# Side-chain swaps in a minibinder against HPr

The target was the phosphocarrier protein HPr from Halobacteria.

Target sequence: MAAKSATVVVEHETGLHARPASMFVQTASKFETDISVRKAGGETEVDAKSSIAVLSLGVGPDEEIVITADGNDGEQAVERLVELVRNDFDLDT

Starting binder sequence: SDALARSLRRLARRDPEAVARFALMLYLTLYEAAVEIYGEEPGDDDPNLQEIHRFFYRNFGRNPAFKAALLRATEGLPPEQRRQSAGLVRRLQ

This is the structural model for those sequences.
Amino acid sequence: MAAKSATVVVEHETGLHARPASMFVQTASKFETDISVRKAGGETEVDAKSSIAVLSLGVGPDEEIVITADGNDGEQAVERLVELVRNDFDLDT
Amino acid sequence: SDALARSLRRLARRDPEAVARFALMLYLTLYEAAVEIYGEEPGDDDPNLQEIHRFFYRNFGRNPAFKAALLRATEGLPPEQRRQSAGLVRRLQ
Repeated sequence: MAAKSATVVVEHETGLHARPASMFVQTASKFETDISVRKAGGETEVDAKSSIAVLSLGVGPDEEIVITADGNDGEQAVERLVELVRNDFDLDT
Repeated sequence: SDALARSLRRLARRDPEAVARFALMLYLTLYEAAVEIYGEEPGDDDPNLQEIHRFFYRNFGRNPAFKAALLRATEGLPPEQRRQSAGLVRRLQ
């Protein structure tokens, strides 16, 4: 299957750090497919299932990220992560 | 990632204390996130905390300047954060 990719703005006041980063990584880890993430304006693409890698991106508030997933559940993975980010990491109430 | 490890190794040659502070910041960030998410302090087997330990052990576990810098960096931490990071500091000695 072709790779699925989406761009989303991180509006959370901490950016993609602390609780948002941990929730992002935990959600990505639920999928078997490889998932990567980068800043929209950057070249560095990291493993979305690694907390150290995601934190090292340094995504601040109101910055765009590009989420890419490959494999059988890639479309679902991208959609789920975009939903998480758009709901300001508030999906486990 | 390999790129992050290379960048940190370059930085460690001239500023090992900056690398040590980065390790502590990552560890404490994920420690606090775990408390918020799970409602309890994480154990030594927390996957995110283990990821940080493995990354810094693999890349700096035999680097005396880093080990010394790590001890110095902890001296500047508030007592609670020094306690929370003790497991990482001990394991990287």

All structures and effects on binding described here were computed predictions, presumably reasonable but not measured.

## Phe55Met

Phe55Met was best regarded as neutral for predicted binding. In binder helix 3, methionine lay against target Ile52 as phenylalanine had, apparently supplying enough hydrophobic surface in this pose. Binder Ile37 gained contact with target Met23, while binder Leu4 left target Ser56. The starting design remained the incumbent.

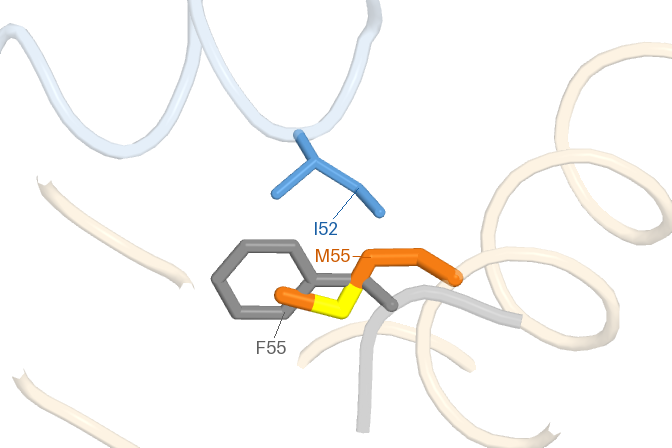
Phe55Met near target Ile52, with the old side chain in gray, the new one in orange and the target residue in blue. Throughout, dashed lines are the polar contacts of just the one model drawn; only those that persist from model to model count as bonds in the text.

## Phe55Leu

The Phe55Leu swap hurt predicted binding. The mutant could not be placed reliably on the target, so its contacts were unknown. Since methionine had been tolerated, the shorter, branched leucine may have lacked the reach or shape to cover target Ile52.

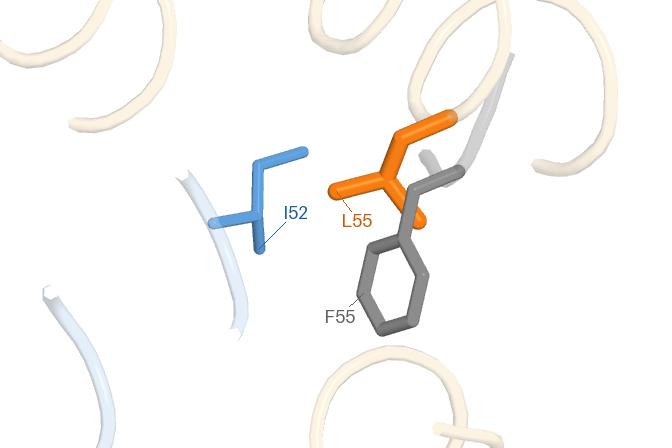
Phe55Leu near target Ile52.

## Glu51Trp

The Glu51Trp mutant was predicted to bind worse. Glu51, in binder helix 3, had hydrogen-bonded to target Ser50 and the backbone of target Ser51 and Ile52. These residues lay at the start of a helix, where exposed backbone NH groups typically suit a carboxylate. Tryptophan could not accept such bonds, and no dependable pose emerged.

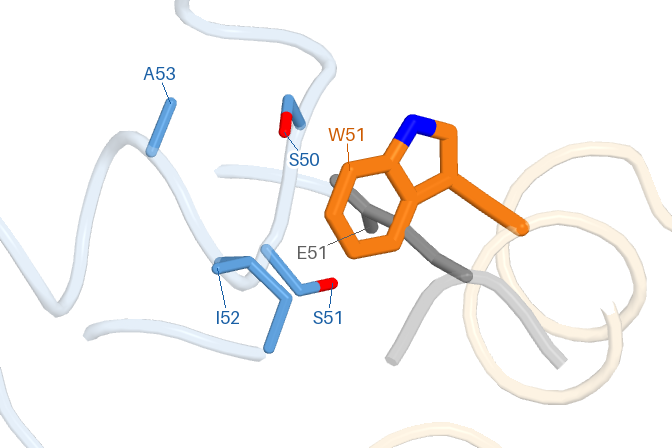
Glu51Trp with target Ser50, Ser51, Ile52 and Ala53.

## Ile37His

The modelled interface after Ile37His was plausibly less stable. Ile37, in binder helix 2, had only grazed target Arg19, Ser22, Met23 and Gln26, yet histidine left the binder's placement uncertain. Such light contacts did not readily explain the loss.

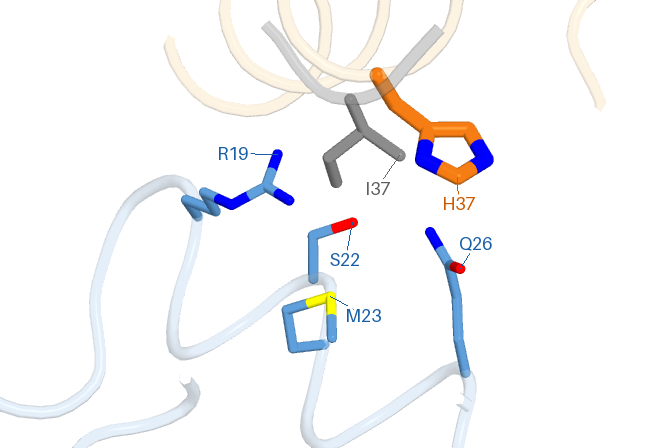
Ile37His with target Arg19, Ser22, Met23 and Gln26.

## Glu51Phe

In the model, Glu51Phe appeared to leave the binder worse at binding, without a well-defined pose. A phenyl ring might have covered target Ile52, but it had no polar atoms to replace the glutamate's hydrogen bonds.

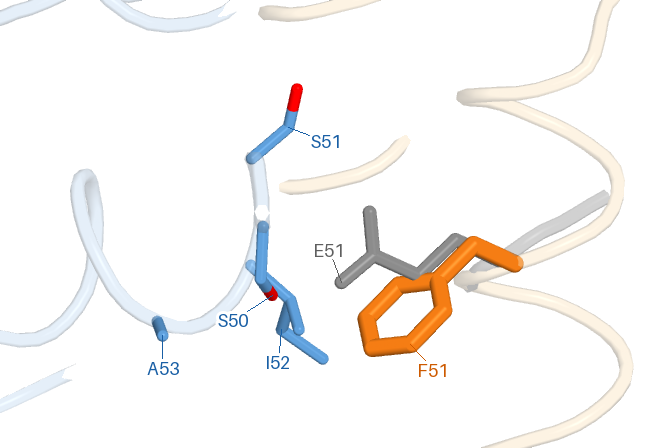
Glu51Phe laid onto the earlier design's pose, with target Ser50, Ser51, Ile52 and Ala53.

## Ile37Arg

Ile37Arg amounted to a downgrade in predicted binding and gave no trustworthy pose. Arginine may have been repelled by target Arg19. Taken with histidine, however, it suggested a broader preference for a nonpolar side chain near target Met23.

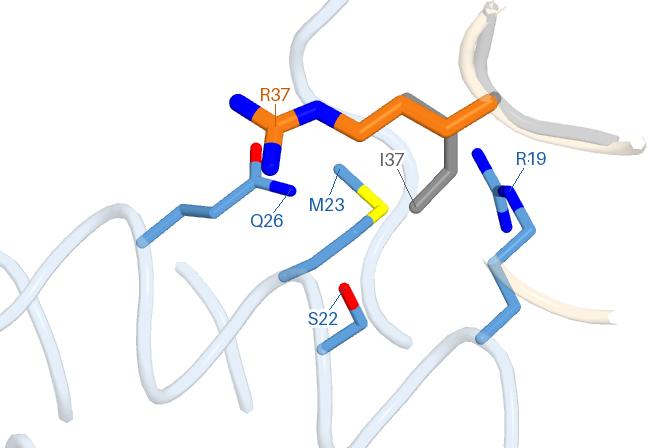
Ile37Arg laid onto the earlier design's pose, with target Arg19, Ser22, Met23 and Gln26.

## Glu51Tyr

The Glu51Tyr swap weakened computed binding and left the pose unresolved. Tyrosine's hydroxyl apparently could not stand in for the carboxylate beside target Ser50. All three aromatics had thus fared worse, consistent with a site that favored a compact, charged hydrogen-bond acceptor.

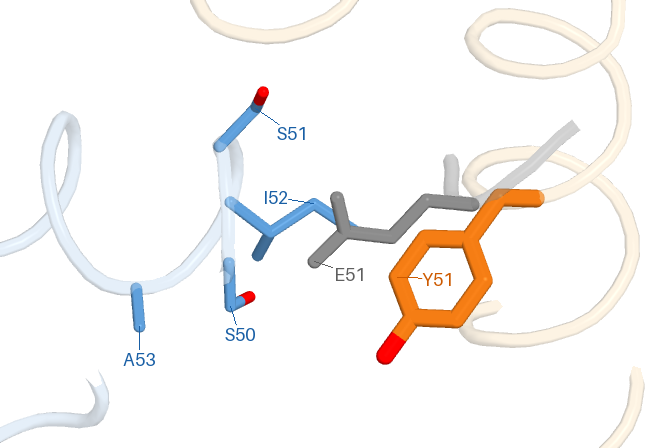
Glu51Tyr with target Ser50, Ser51, Ile52 and Ala53.

## Ala33Glu

The Ala33Glu mutant was expected to bind less well. Ala33, in binder helix 2, had lightly touched target Ala18, Arg19 and Ser22. Glutamate could in principle have paired with the arginine, but no reliable pose formed, perhaps because there was too little room for a larger, charged group. The starting design was still the incumbent.

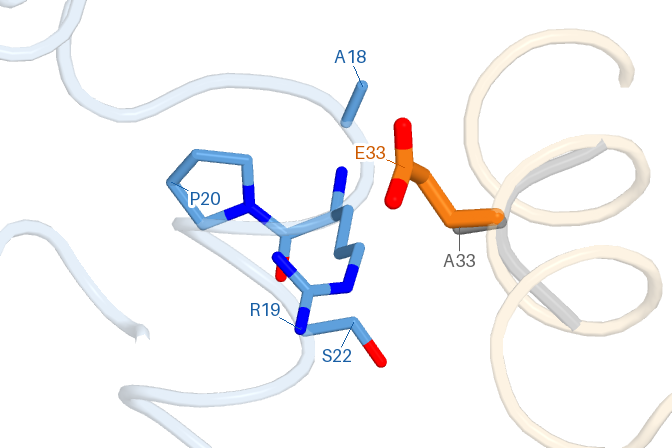
Ala33Glu laid onto the earlier design's pose, with target Ala18, Arg19, Pro20 and Ser22.

## Leu26Phe

The interface after Leu26Phe was predicted to be far more stable, and this mutant became the incumbent. Leucine in binder helix 2 had rested on target Leu55 alone, whereas phenylalanine spanned target Ser51, Ile52 and Leu55. The broad ring probably buried this largely hydrophobic patch more completely.

The pose also shifted. Binder Thr29 gave up packing against target Ala18 and Leu55 and hydrogen-bonded to target Ser22. Binder Leu30 gained contact with that serine and a backbone hydrogen bond to target Gln26, while binder Leu4 left target Ser56. Some of the benefit may have come from this reseating.

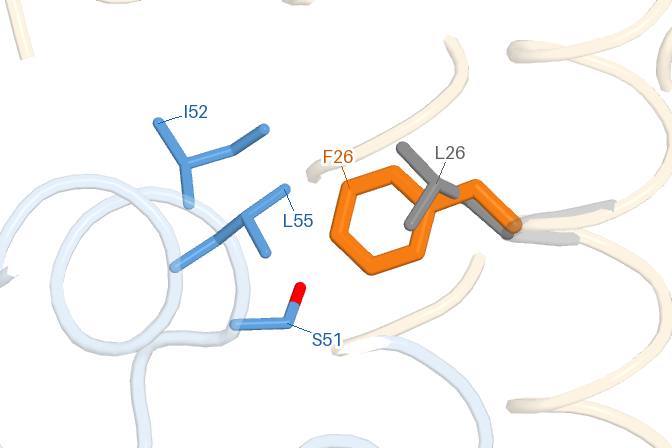
Leu26Phe with target Ser51, Ile52 and Leu55, the old binder laid onto the new pose.

## Tyr57Lys

In the model, Tyr57Lys left the binder no better or worse at binding. Neither residue at this helix 3 position made lasting contact with the target, which probably explained the tolerance for such different chemistry. The swap was not kept.

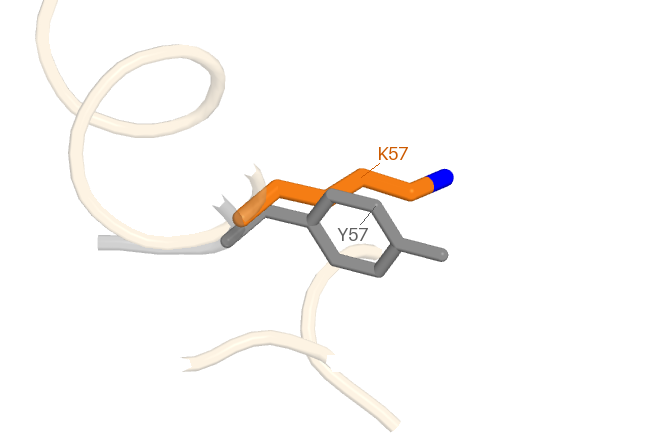
Tyr57Lys, with no target residue close enough to be drawn.

## Phe22Leu

Phe22Leu was a large downgrade in predicted binding. Phe22, in binder helix 2, had only brushed target Leu55, and leucine made no persistent contact. The pose moved, however: binder Phe26 lost target Ser51, and binder Thr29 and Leu30 lost their respective hydrogen bond and packing with target Ser22. Contacts from the starting design returned, including binder Leu4 with target Ser56. The ring at position 22 may therefore have supported the incumbent's pose indirectly.

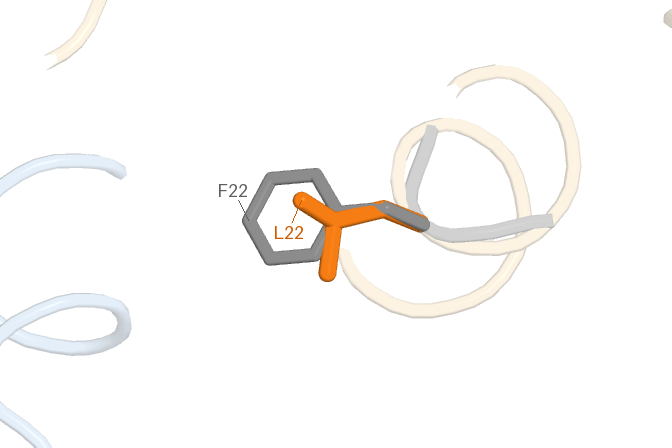
Phe22Leu, the old binder laid onto the new pose, with no target residue close enough to be drawn.

## Phe55Met in the Leu26Phe background

Here the Phe55Met swap greatly hurt predicted binding. Methionine still met target Ile52, but the pose shifted, with the same losses at target Ser51 and Ser22 as after Phe22Leu. New packing against target Ala18, Arg19 and Leu55 did not compensate. A swap that had been neutral in the starting design was now costly, suggesting that the Phe26 pose depended more on the ring at binder position 55.

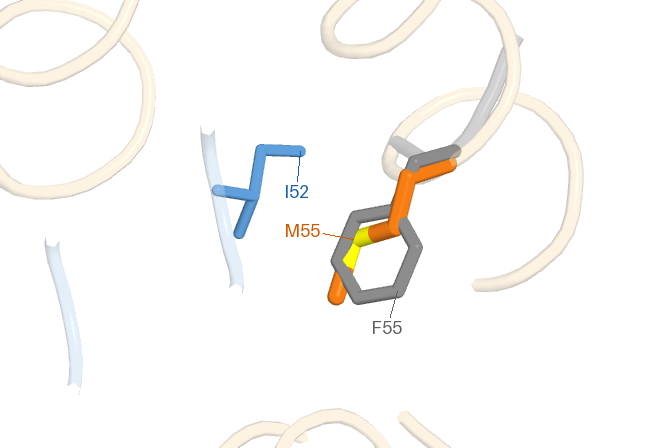
Phe55Met near target Ile52, the old binder laid onto the new pose.

## Phe55Ala

The Phe55Ala mutant was predicted to bind far worse. Alanine's methyl group scarcely reached target Ile52, probably leaving exposed the hydrophobic surface that phenylalanine had covered.

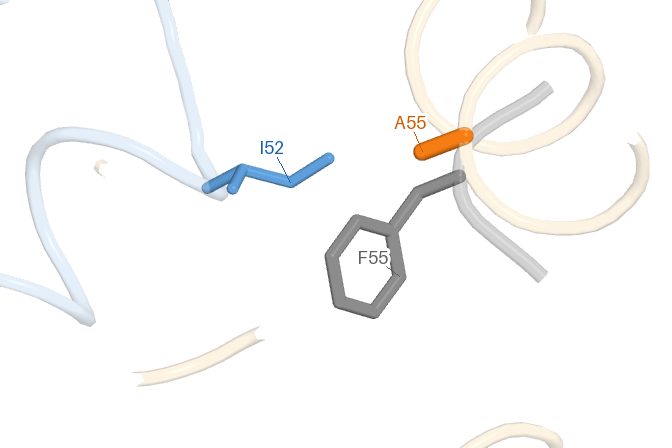
Phe55Ala near target Ile52.

## Ala34Gly

The modelled interface after Ala34Gly was plausibly as stable as before. Both residues, in binder helix 2, only skimmed target Gln26. Binder Thr29 lost its hydrogen bond to target Ser22, while binder Thr29, Leu30 and Ile37 gained packing against target Arg19, Gln26 and Leu91, respectively. These changes may have offset one another, and Leu26Phe remained the incumbent.

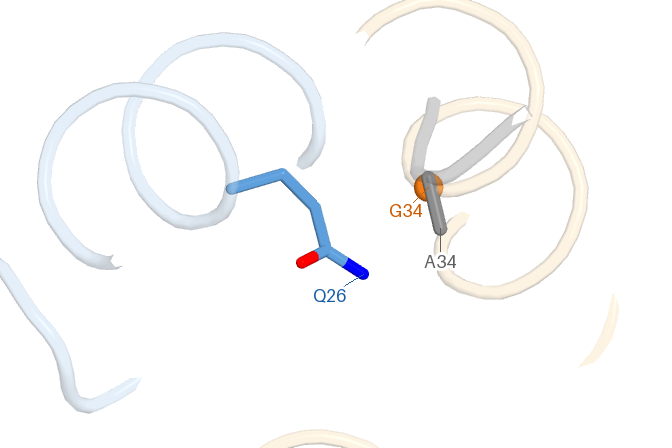
Ala34Gly near target Gln26.

## Leu30Met

In the model, Leu30Met appeared to improve binding, making Leu26Phe/Leu30Met the incumbent. Leucine in binder helix 2 had contacted target Ser22 and Ser51, with backbone hydrogen bonds to target Ser22 and Gln26. Methionine instead lay against Ser22 and Gln26, where its flexible, unbranched chain may have fitted better.

Binder Thr29 gained packing against target Arg19, and binder Ile37 against target Leu91. The Thr29 hydrogen bond to target Ser22 disappeared, as did contacts of binder Ala33 with target Gln26 and binder Ile52 with target Ile52. Several of these changes had also accompanied the neutral Ala34Gly, so methionine's own fit was the likelier cause.

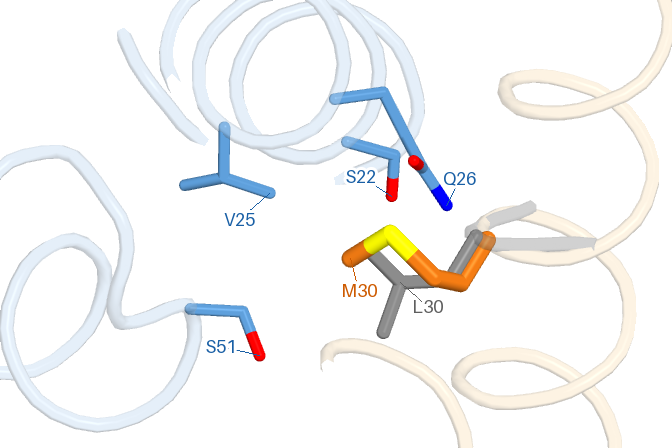
Leu30Met with target Ser22, Val25, Gln26 and Ser51.

## Met30Gln

Met30Gln counted as a downgrade in predicted binding. Glutamine kept contact with target Ser22 and added a hydrogen bond to it, but lost the packing against target Gln26. Binder Leu4 also left target Leu55, although binder Thr29 and Ala34 picked up target Ala18 and Gln26, respectively. The new bond probably did not repay the cost of burying a polar amide, and methionine was retained.

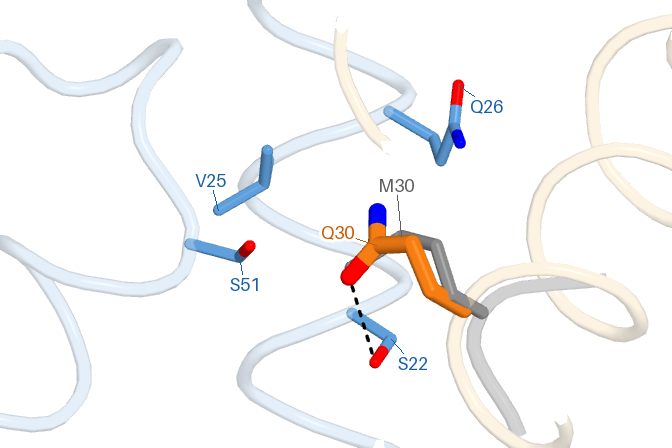
Met30Gln with target Ser22, Val25, Gln26 and Ser51.

## Glu36Lys

The Glu36Lys swap hurt computed binding. Glu36, in binder helix 2, had formed a salt bridge with target Arg19. Lysine preserved the packing against target Met23 but put a positive charge beside the arginine, the likely source of the loss. Gains elsewhere, including a restored hydrogen bond from binder Thr29 to target Ser22, did not make up for it.

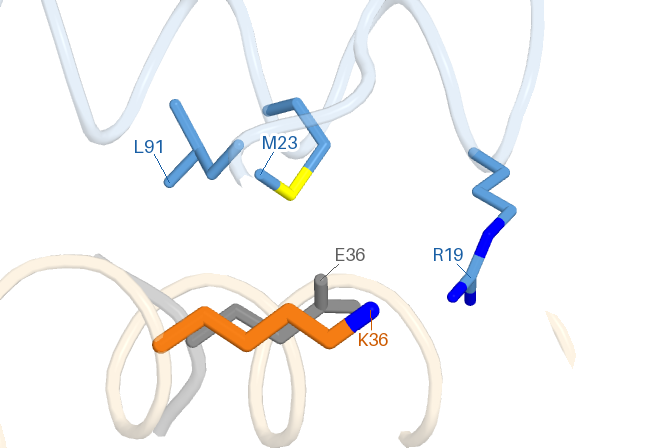
Glu36Lys with target Arg19, Met23 and Leu91.

## Final design and target preferences

The best design overall was Leu26Phe/Leu30Met, which had a confidently modelled interface and was predicted to bind far better than the start.

Final binder sequence: SDALARSLRRLARRDPEAVARFALMFYLTMYEAAVEIYGEEPGDDDPNLQEIHRFFYRNFGRNPAFKAALLRATEGLPPEQRRQSAGLVRRLQ

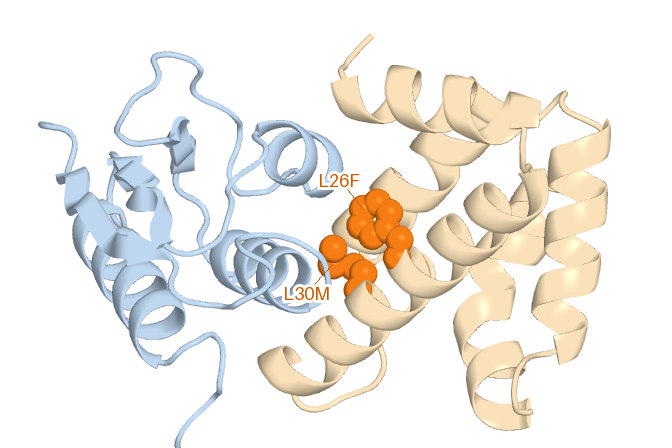
The final complex, with the target in pale blue, the binder in pale orange and the Leu26Phe/Leu30Met side chains as orange spheres.

The predictions favored phenylalanine at binder positions 26 and 55, covering the hydrophobic patch around target Ile52 and Leu55, with binder Phe22 apparently in support. Along the target helix bearing Ser22, Met23 and Gln26, they favored nonpolar binder residues: flexible methionine at 30, small alanine at 33 and isoleucine at 37. Two binder glutamates appeared to act as polar anchors, Glu51 at target Ser50 and Ser51, and Glu36 at target Arg19. Binder Leu4, Thr29, Tyr38 and Asn48 also lined the final interface but were never varied.

The predictions disfavored aromatics at binder position 51, positive charge near target Arg19, and the polar replacements tried at binder positions 30, 33 and 37. Smaller side chains at binder positions 22 and 55 carried large predicted penalties once Phe26 was present, even though Phe22 itself made little direct contact with the target.